# Fitting a nanobody to a Streptomyces oxidoreductase

The target is an SDR family NAD(P)-dependent oxidoreductase from Streptomyces, possibly just one domain of it. All structures and binding effects here are computed rather than measured.

Target: MPLSAYDLTGRAAFVTGAASGIGRASALLLAEAGATVHCADRDETGLRRTYDLIADAGGSSRSHPLDVTDRGQVRAAVGAAGPLDVLVAAAGIMHTSSVLETADEDLDRVLAANFKGVLYACQEVARSLTARSAPGSLITMASGAVDSASAGRHRD

Starting nanobody: QVQLVESGGGPVEAGGSLRLSCAASGRIFRDAIMAWFRQAPGKEREFLSVLDGINGYTSIADSVKGRFTMSRDPAKITVYLQMNGLKPEDTAVYYCAADRFGWYPDLAKPSSYDDWGQGTQVTVSS

The predicted pose of the binder on its target:
């Protein structure tokens, strides 16, 4: 039985970080709910696997190999996707333990990449929704734990 | 098994128009990305246009922009290439292609497409 309470038939979703982890899981769930899922990640092998998993389950998806820290690539992919209803911004998410064991310089680069990836995805999808005067849902998978003295989360 | 069949080619005078059709048979191409390419004698296949039937995304090569238009019949799994203002240099075999994986950034590359039609000849006389 499909997730009828969350039926997304006829809707479209854009998922960054879709090649693995929470991004892949989000893409699979959205496709199970009936959405066409635009999967974005720089890992082409992982994107192919996410595509195969969605297709094997009878879902529909498109693959967008891209670097989420490059606004031009994000804009091009969002433009190619057309009308979108849902964004899941999961690119660049890093486990807390990996962050805590990373050298300071590498940590700064990881945090900057995570922020750009979320910001650019949100901005480009919001721009598309605003241009269409359409409702939509933007879901961010960001962790603020590495920017504070204690583990914390924020969700927009 | 998937088959793509082009039609509508033939001889035409310069300045004239043709409308090519590509009909899919076998398993459904409703969700497939469809494209048109052409190949002149002795040359490599040239990308012309692509259309994603799910969201209406389309792109057209600069070399034919303003003269060629790609469209889809929403009631059928058929795509069209409307060719206006035809020139002798448009003489080529025109191919329809399908990408079942929806792999976006390389849609102008022939290697992105899994299925190809047999082609239809367009010959533009001076």
């Amino acid at each position: 039985m499909p997730l009828s309470a969350y039926d997304l038939t006829g809707r479209a979703a854009f998922v960054t970080g879709a090649a693995s982890g929470i991004g892949r899981a989000s893409a699979l769930l959205l496709a199970e709910a009936g959405a066409t899922v635009h999967c974005a990640d720089r890992d082409e092998t992982g994107l192919r696997r996410t595509y195969d998993l969605i297709a094997d389950a009878g879902g529909s998806s498109r693959s967008h190999p891209l670097d989420v820290t490059d606004r031009g690539q994000v804009r091009a992919a969002v433009g190619a996707a057309g009308p979108l209803d849902v964004l899941v911004a999961a690119a660049g998410i890093m486990h807390t333990s990996s962050v805590l064991e990373t050298a300071d310089e590498d940590l700064d680069r990881v945090l900057a990449a995570n922020f750009k990836g979320v910001l650019y995805a949100c901005q480009e999808v919001a721009r598309s929704l605003t241009a269409r005067s359409a409702p939509g849902s933007l879901i961010t998978m960001a962790s603020g734990a590495v920017d504070s003295a204690s583990a914390g989360r924020h969700r927009d | 098994q998937v088959q793509l069949v082009e039609s509508g080619g033939g001889p035409v005078e310069a300045g004239g128009s043709l409308r090519l059709s590509c009909a899919a048979s076998g398993r459904i191409f409703r969700d497939a990305i469809m494209a048109w390419f052409r190949q002149a004698p002795g040359k490599e296949r040239e990308f012309l246009s692509v259309l994603d039937g799910i969201n209406g995304y389309t792109s057209i090569a600069d070399s034919v922009k303003g003269r060629f238009t790609m469209s889809r019949d929403p009631a059928k799994i058929t795509v069209y290439l409307q060719m206006n203002g035809l020139k002798p240099e448009d003489t080529a075999v025109y191919y329809c292609a399908a990408d079942r994986f929806g792999w976006y950034p390389d849609l102008a590359k022939p290697s992105s497409y899994d299925d190809w039609g047999q082609g239809t000849q367009v010959t533009v006389s001076s």

Numbering is sequential along each chain, not by an antibody scheme.

The starting design gathers around a target strand running from S61 to P65. From CDR1, D31 hydrogen-bonds to target S60 and R62, and I33 rests against R62. In CDR2, D52 forms a salt bridge with R62, I54 touches T36 and R62, and N55 and Y57 meet the helix bearing A80 and A81. CDR3 pairs its backbone with target S63 and reaches the helix bearing E44 and Y51.

Every mutation is in the nanobody, and each mutant is compared with its parent, the best design so far.

## 1. Y57G

Does the Y57G mutant still hold onto the target as well as before?

Result: No, it is predicted to hold on far less well. The CDR2 tyrosine lies against target A80, and glycine has no side chain to cover that small nonpolar patch. No reliable pose emerges, and the parent stays.

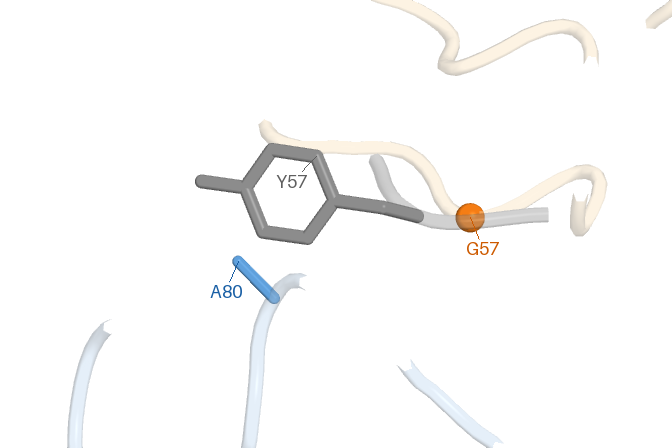
Y57G near target A80, overlaid on the parent's pose, with the old side chain gray, the new residue orange and the target blue. In every panel, a dashed line is a polar contact in that particular model; the text goes by what most predictions agree on, which may be fewer bonds.

## 2. A32Y, Y104S and P105W

If these three mutations were the only differences from the parent, would binding remain the same?

Result: No, predicted binding would fall sharply. In the parent, A32 of CDR1 grazes target R62, while in CDR3 Y104 lies against R62, H64 and A80, and P105 against P65. Losing one ring and adding two bulky ones may spoil the fit, but the mutant's placement is too uncertain to tell. None is kept.

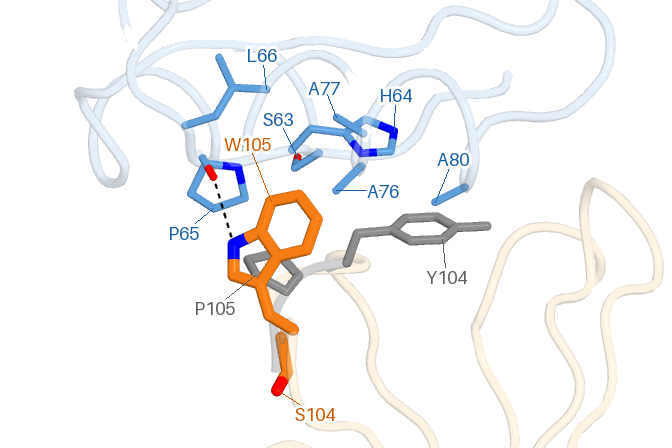
P105W and Y104S near target S63, H64, P65 and A80.

## 3. G102I, Y104W and P105V

Briefly: what do these CDR3 mutations do to binding?

Result: They greatly impair it in the model. The parent's G102 and Y104 form backbone hydrogen bonds with target S63, and P105 sits on P65. Extra bulk might disturb this close pairing, though without a dependable pose that is a guess. The parent remains.

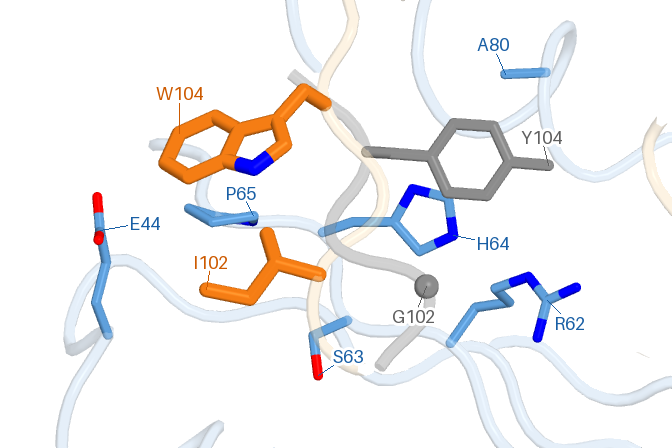
Y104W and G102I near target R62, S63, H64 and P65.

## 4. D52F

Does the D52F mutant grip the target as well as before?

Result: No, its predicted grip is much weaker, and it finds no convincing pose. Phenylalanine cannot replace the salt bridge between the nanobody's D52 and target R62, which suggests that the arginine needs a negative partner. Aspartate stays.

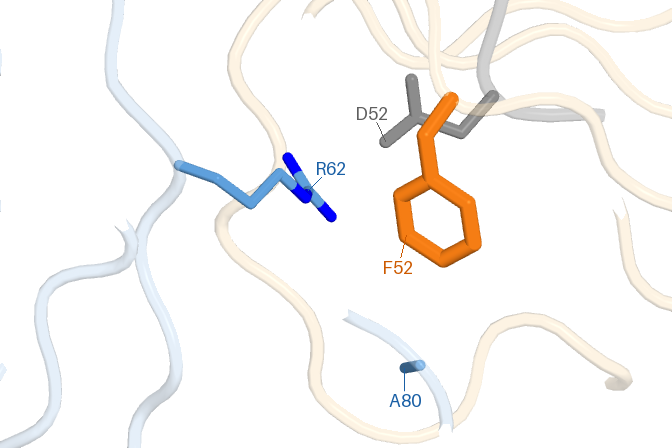
D52F near target R62 and A80.

## 5. G53P and D99N

With G53P and D99N as the only differences, would binding remain the same?

Result: No, it is expected to increase. Neither original residue touches the target steadily. Afterward P53 just brushes target R62 and N99 still makes no steady contact, so the contacts explain little. Proline may stiffen CDR2, or removing a charge may help CDR3. Both carry forward.

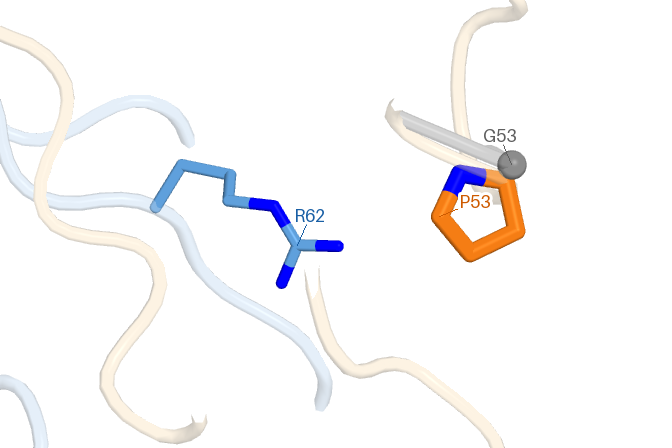
G53P beside target R62.

## 6. P105K

Briefly: P105K and binding?

Result: The model shows a large improvement. Proline at this CDR3 position touches only target P65. Lysine keeps that contact and also reaches target E44, lying against it and forming a salt bridge. A long chain with a positive tip seems well suited to spanning the two. This mutant becomes the parent.

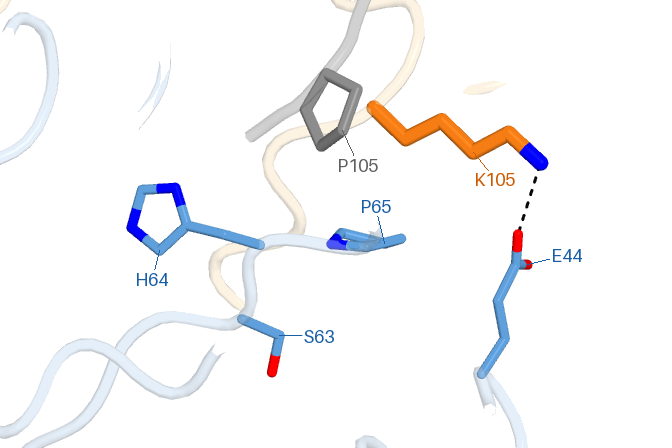
P105K with target E44 and P65.

## 7. Y57V and Y104V

Does a mutant with both valines hold on as well as before?

Result: No, its computed hold is far weaker. Both tyrosines touch target A80, and neither valine does, although V104 keeps R62, H64 and the backbone bond to S63. N55 also loses target A81, and K105 its packing against E44. New contacts from F29, D31 and F101 do not compensate. Valine is probably too short to reach the helix, and both tyrosines stay.

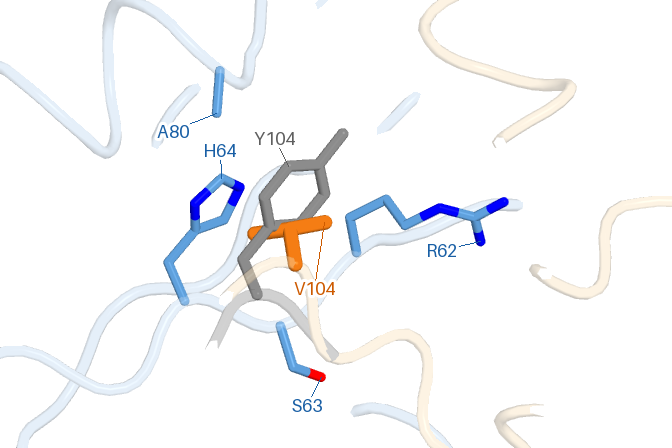
Y104V near target R62, S63, H64 and A80.

## 8. Y57W and G102L

If Y57W and G102L were the only differences, would binding remain the same?

Result: No, it is predicted to decrease. W57 still covers target A80, while L102 keeps the S63 bond and adds contact with target Y51 and R62. However, I33 loses R62, F101 loses Y51 and N55 no longer packs against A81. Leucine may displace its neighbors, though tryptophan could also contribute. Neither is kept.

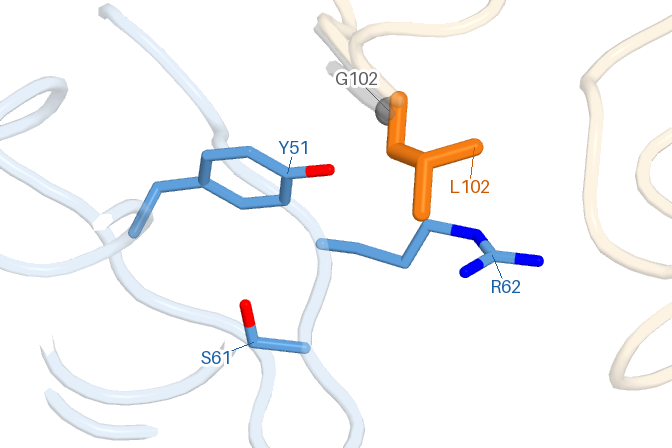
G102L near target Y51, S61 and R62.

## 9. D31G, I33Q and P53V

Briefly: these three mutations and binding?

Result: They severely impair predicted binding, leaving no trustworthy pose. All three positions border target R62: D31 bonds to it through the backbone, I33 presses against it and P53 grazes it. Altered loop flexibility or the loss of nonpolar packing could be responsible. The parent stands.

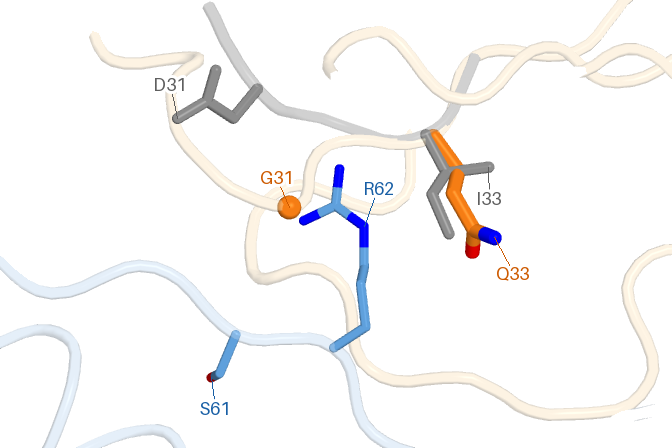
D31G and I33Q overlaid on the parent's pose, near target S61 and R62.

## 10. D31S

Does the D31S mutant hold on as well as before?

Result: Yes, about as well in the model. In the parent, this CDR1 residue bonds to target R62 through its backbone, and serine does likewise, so the negative charge appears dispensable. With no clear gain, D31 stays.

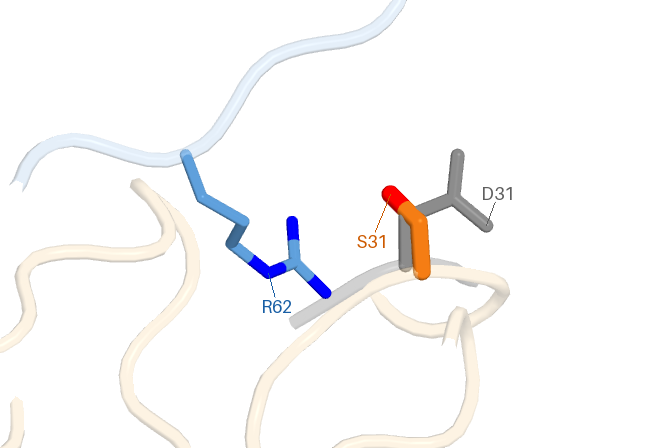
D31S beside target R62.

## 11. N55Q

If N55Q were the only difference, would binding remain the same?

Result: No, a steep drop is predicted. This CDR2 asparagine hydrogen-bonds to the backbone of target A80 and A81 and nestles against A81. Glutamine keeps only the A81 bond, while Y57 loses A80 and K105 stops packing against E44. The extra carbon probably sets the amide too far out for this helix end. Asparagine remains.

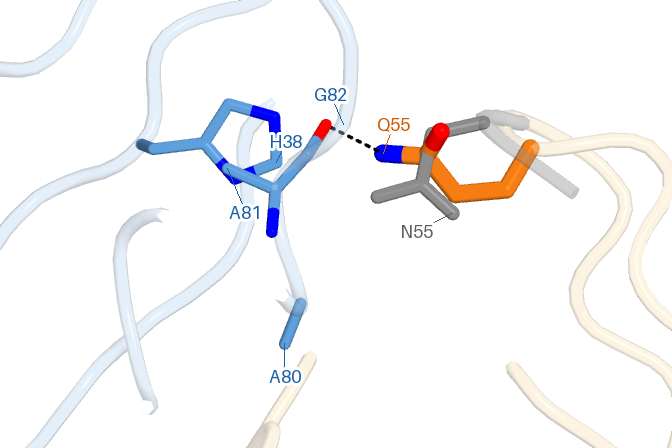
N55Q near target H38, A80, A81 and G82.

## 12. Y57S

Briefly: Y57S and binding?

Result: It greatly impairs computed binding. Serine loses the tyrosine's contact with target A80, N55 lets go of A81, and K105 no longer packs against E44. D31 gains a hydrogen bond to target S60, but that is not enough. The ring seems to steady this edge of the interface, and it is retained.

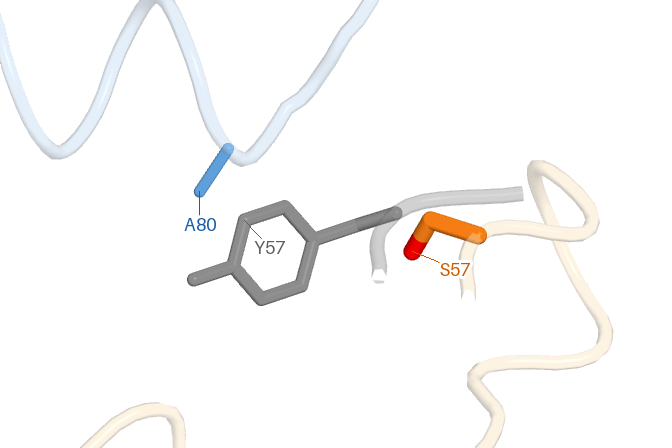
Y57S near target A80.

## 13. I33W and G102Q

Does this double mutant hold onto the target as well as before?

Result: No, it is predicted to hold on far less well. I33 lies against target R62 and G102 pairs with S63. Larger side chains may crowd this strand, but no credible pose is available to confirm it. The parent is unchanged.

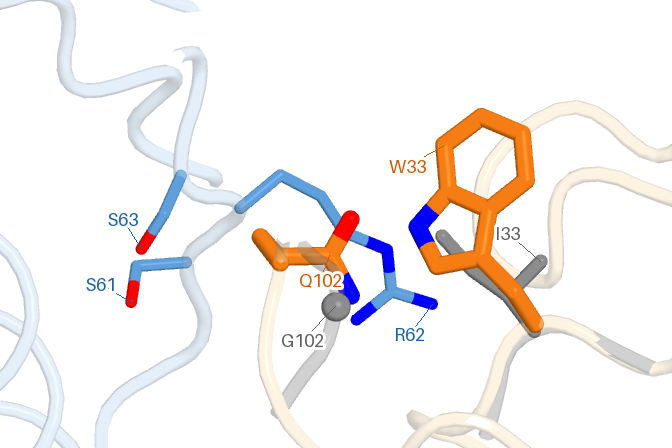
G102Q and I33W overlaid on the parent's pose, near target S61, R62 and S63.

## 14. Y57H, F101Y and G102F

With only these three differences, would binding remain the same?

Result: No, it is expected to fall greatly. Y101 keeps the phenylalanine's contacts with target R48 and Y51 and adds a hydrogen bond to the target's D52. But H57 loses A80, and F102 trades the S63 backbone bond for contact with R62. The nanobody shifts, making new bonds through I28 and R30 while N55 loses A80 and A81. The new bonds seem a poor exchange, and none of the mutations is kept.

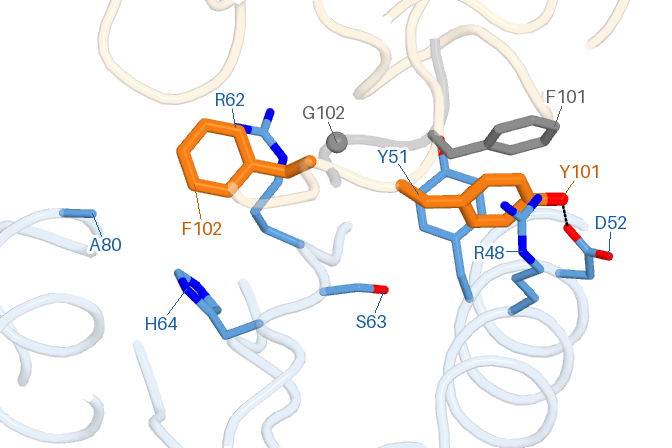
F101Y and G102F near target R48, Y51, D52, R62 and S63.

## 15. I54L, F101S and W103S

Briefly: I54L, F101S and W103S and binding?

Result: They improve it in the model. L54 in CDR2 keeps target T36 and R62 and adds S60. In CDR3, F101 rests on target R48 and Y51, and W103 on E44, L47, R48, S63 and P65, whereas S101 merely brushes Y51 and S103 brushes S63 and P65. N55 also stops packing against A81. The contacts do not readily explain the gain, and no single mutation can be credited. All three are kept.

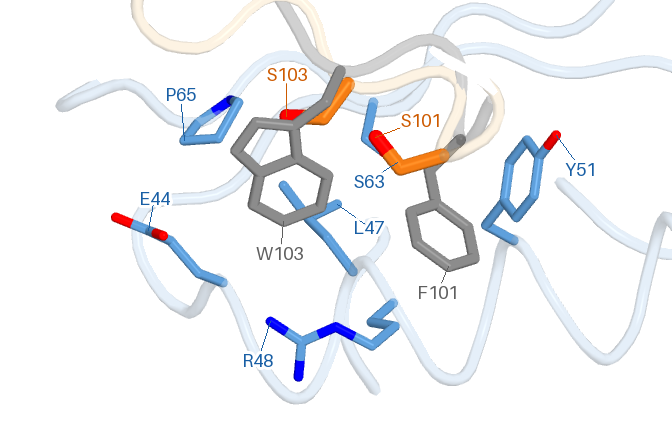
W103S and F101S near target E44, R48, Y51, S63 and P65.

## The best design

The best design combines G53P, I54L, D99N, F101S, W103S and P105K. It is predicted to bind far better than the start, with a confidently modelled interface.

Final nanobody: QVQLVESGGGPVEAGGSLRLSCAASGRIFRDAIMAWFRQAPGKEREFLSVLDPLNGYTSIADSVKGRFTMSRDPAKITVYLQMNGLKPEDTAVYYCAANRSGSYKDLAKPSSYDDWGQGTQVTVSS

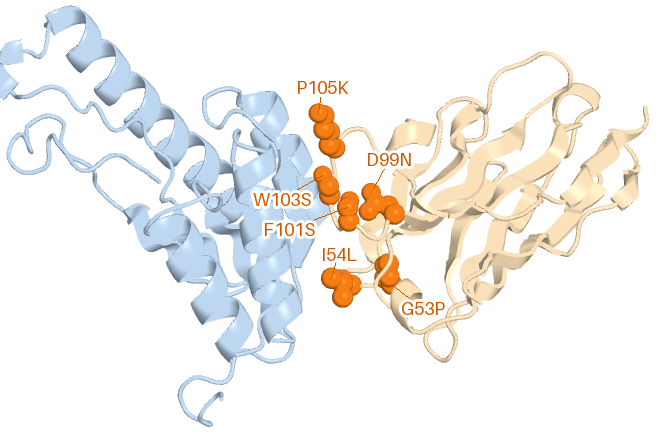
The final complex, with the target pale blue, the nanobody pale orange and the mutated side chains as orange spheres.

## What this target wants

The predictions favor surrounding target R62 with an acidic side chain at nanobody position 52 and nonpolar ones at 33 and 54. At the target's A80 and A81, they favor the short amide of N55 and the ring of Y57. Along the strand, G102 and Y104 pair with target S63, and a long, positive side chain at 105 links target P65 and E44.

Position 31 tolerates serine, and the rings at 101 and 103 appear unnecessary, at least alongside L54. The predictions argue against replacing D52 with phenylalanine, lengthening N55 or shrinking Y57. Every mutant that enlarges G102 or replaces I33 or Y104 also fares worse, though those changes never come alone.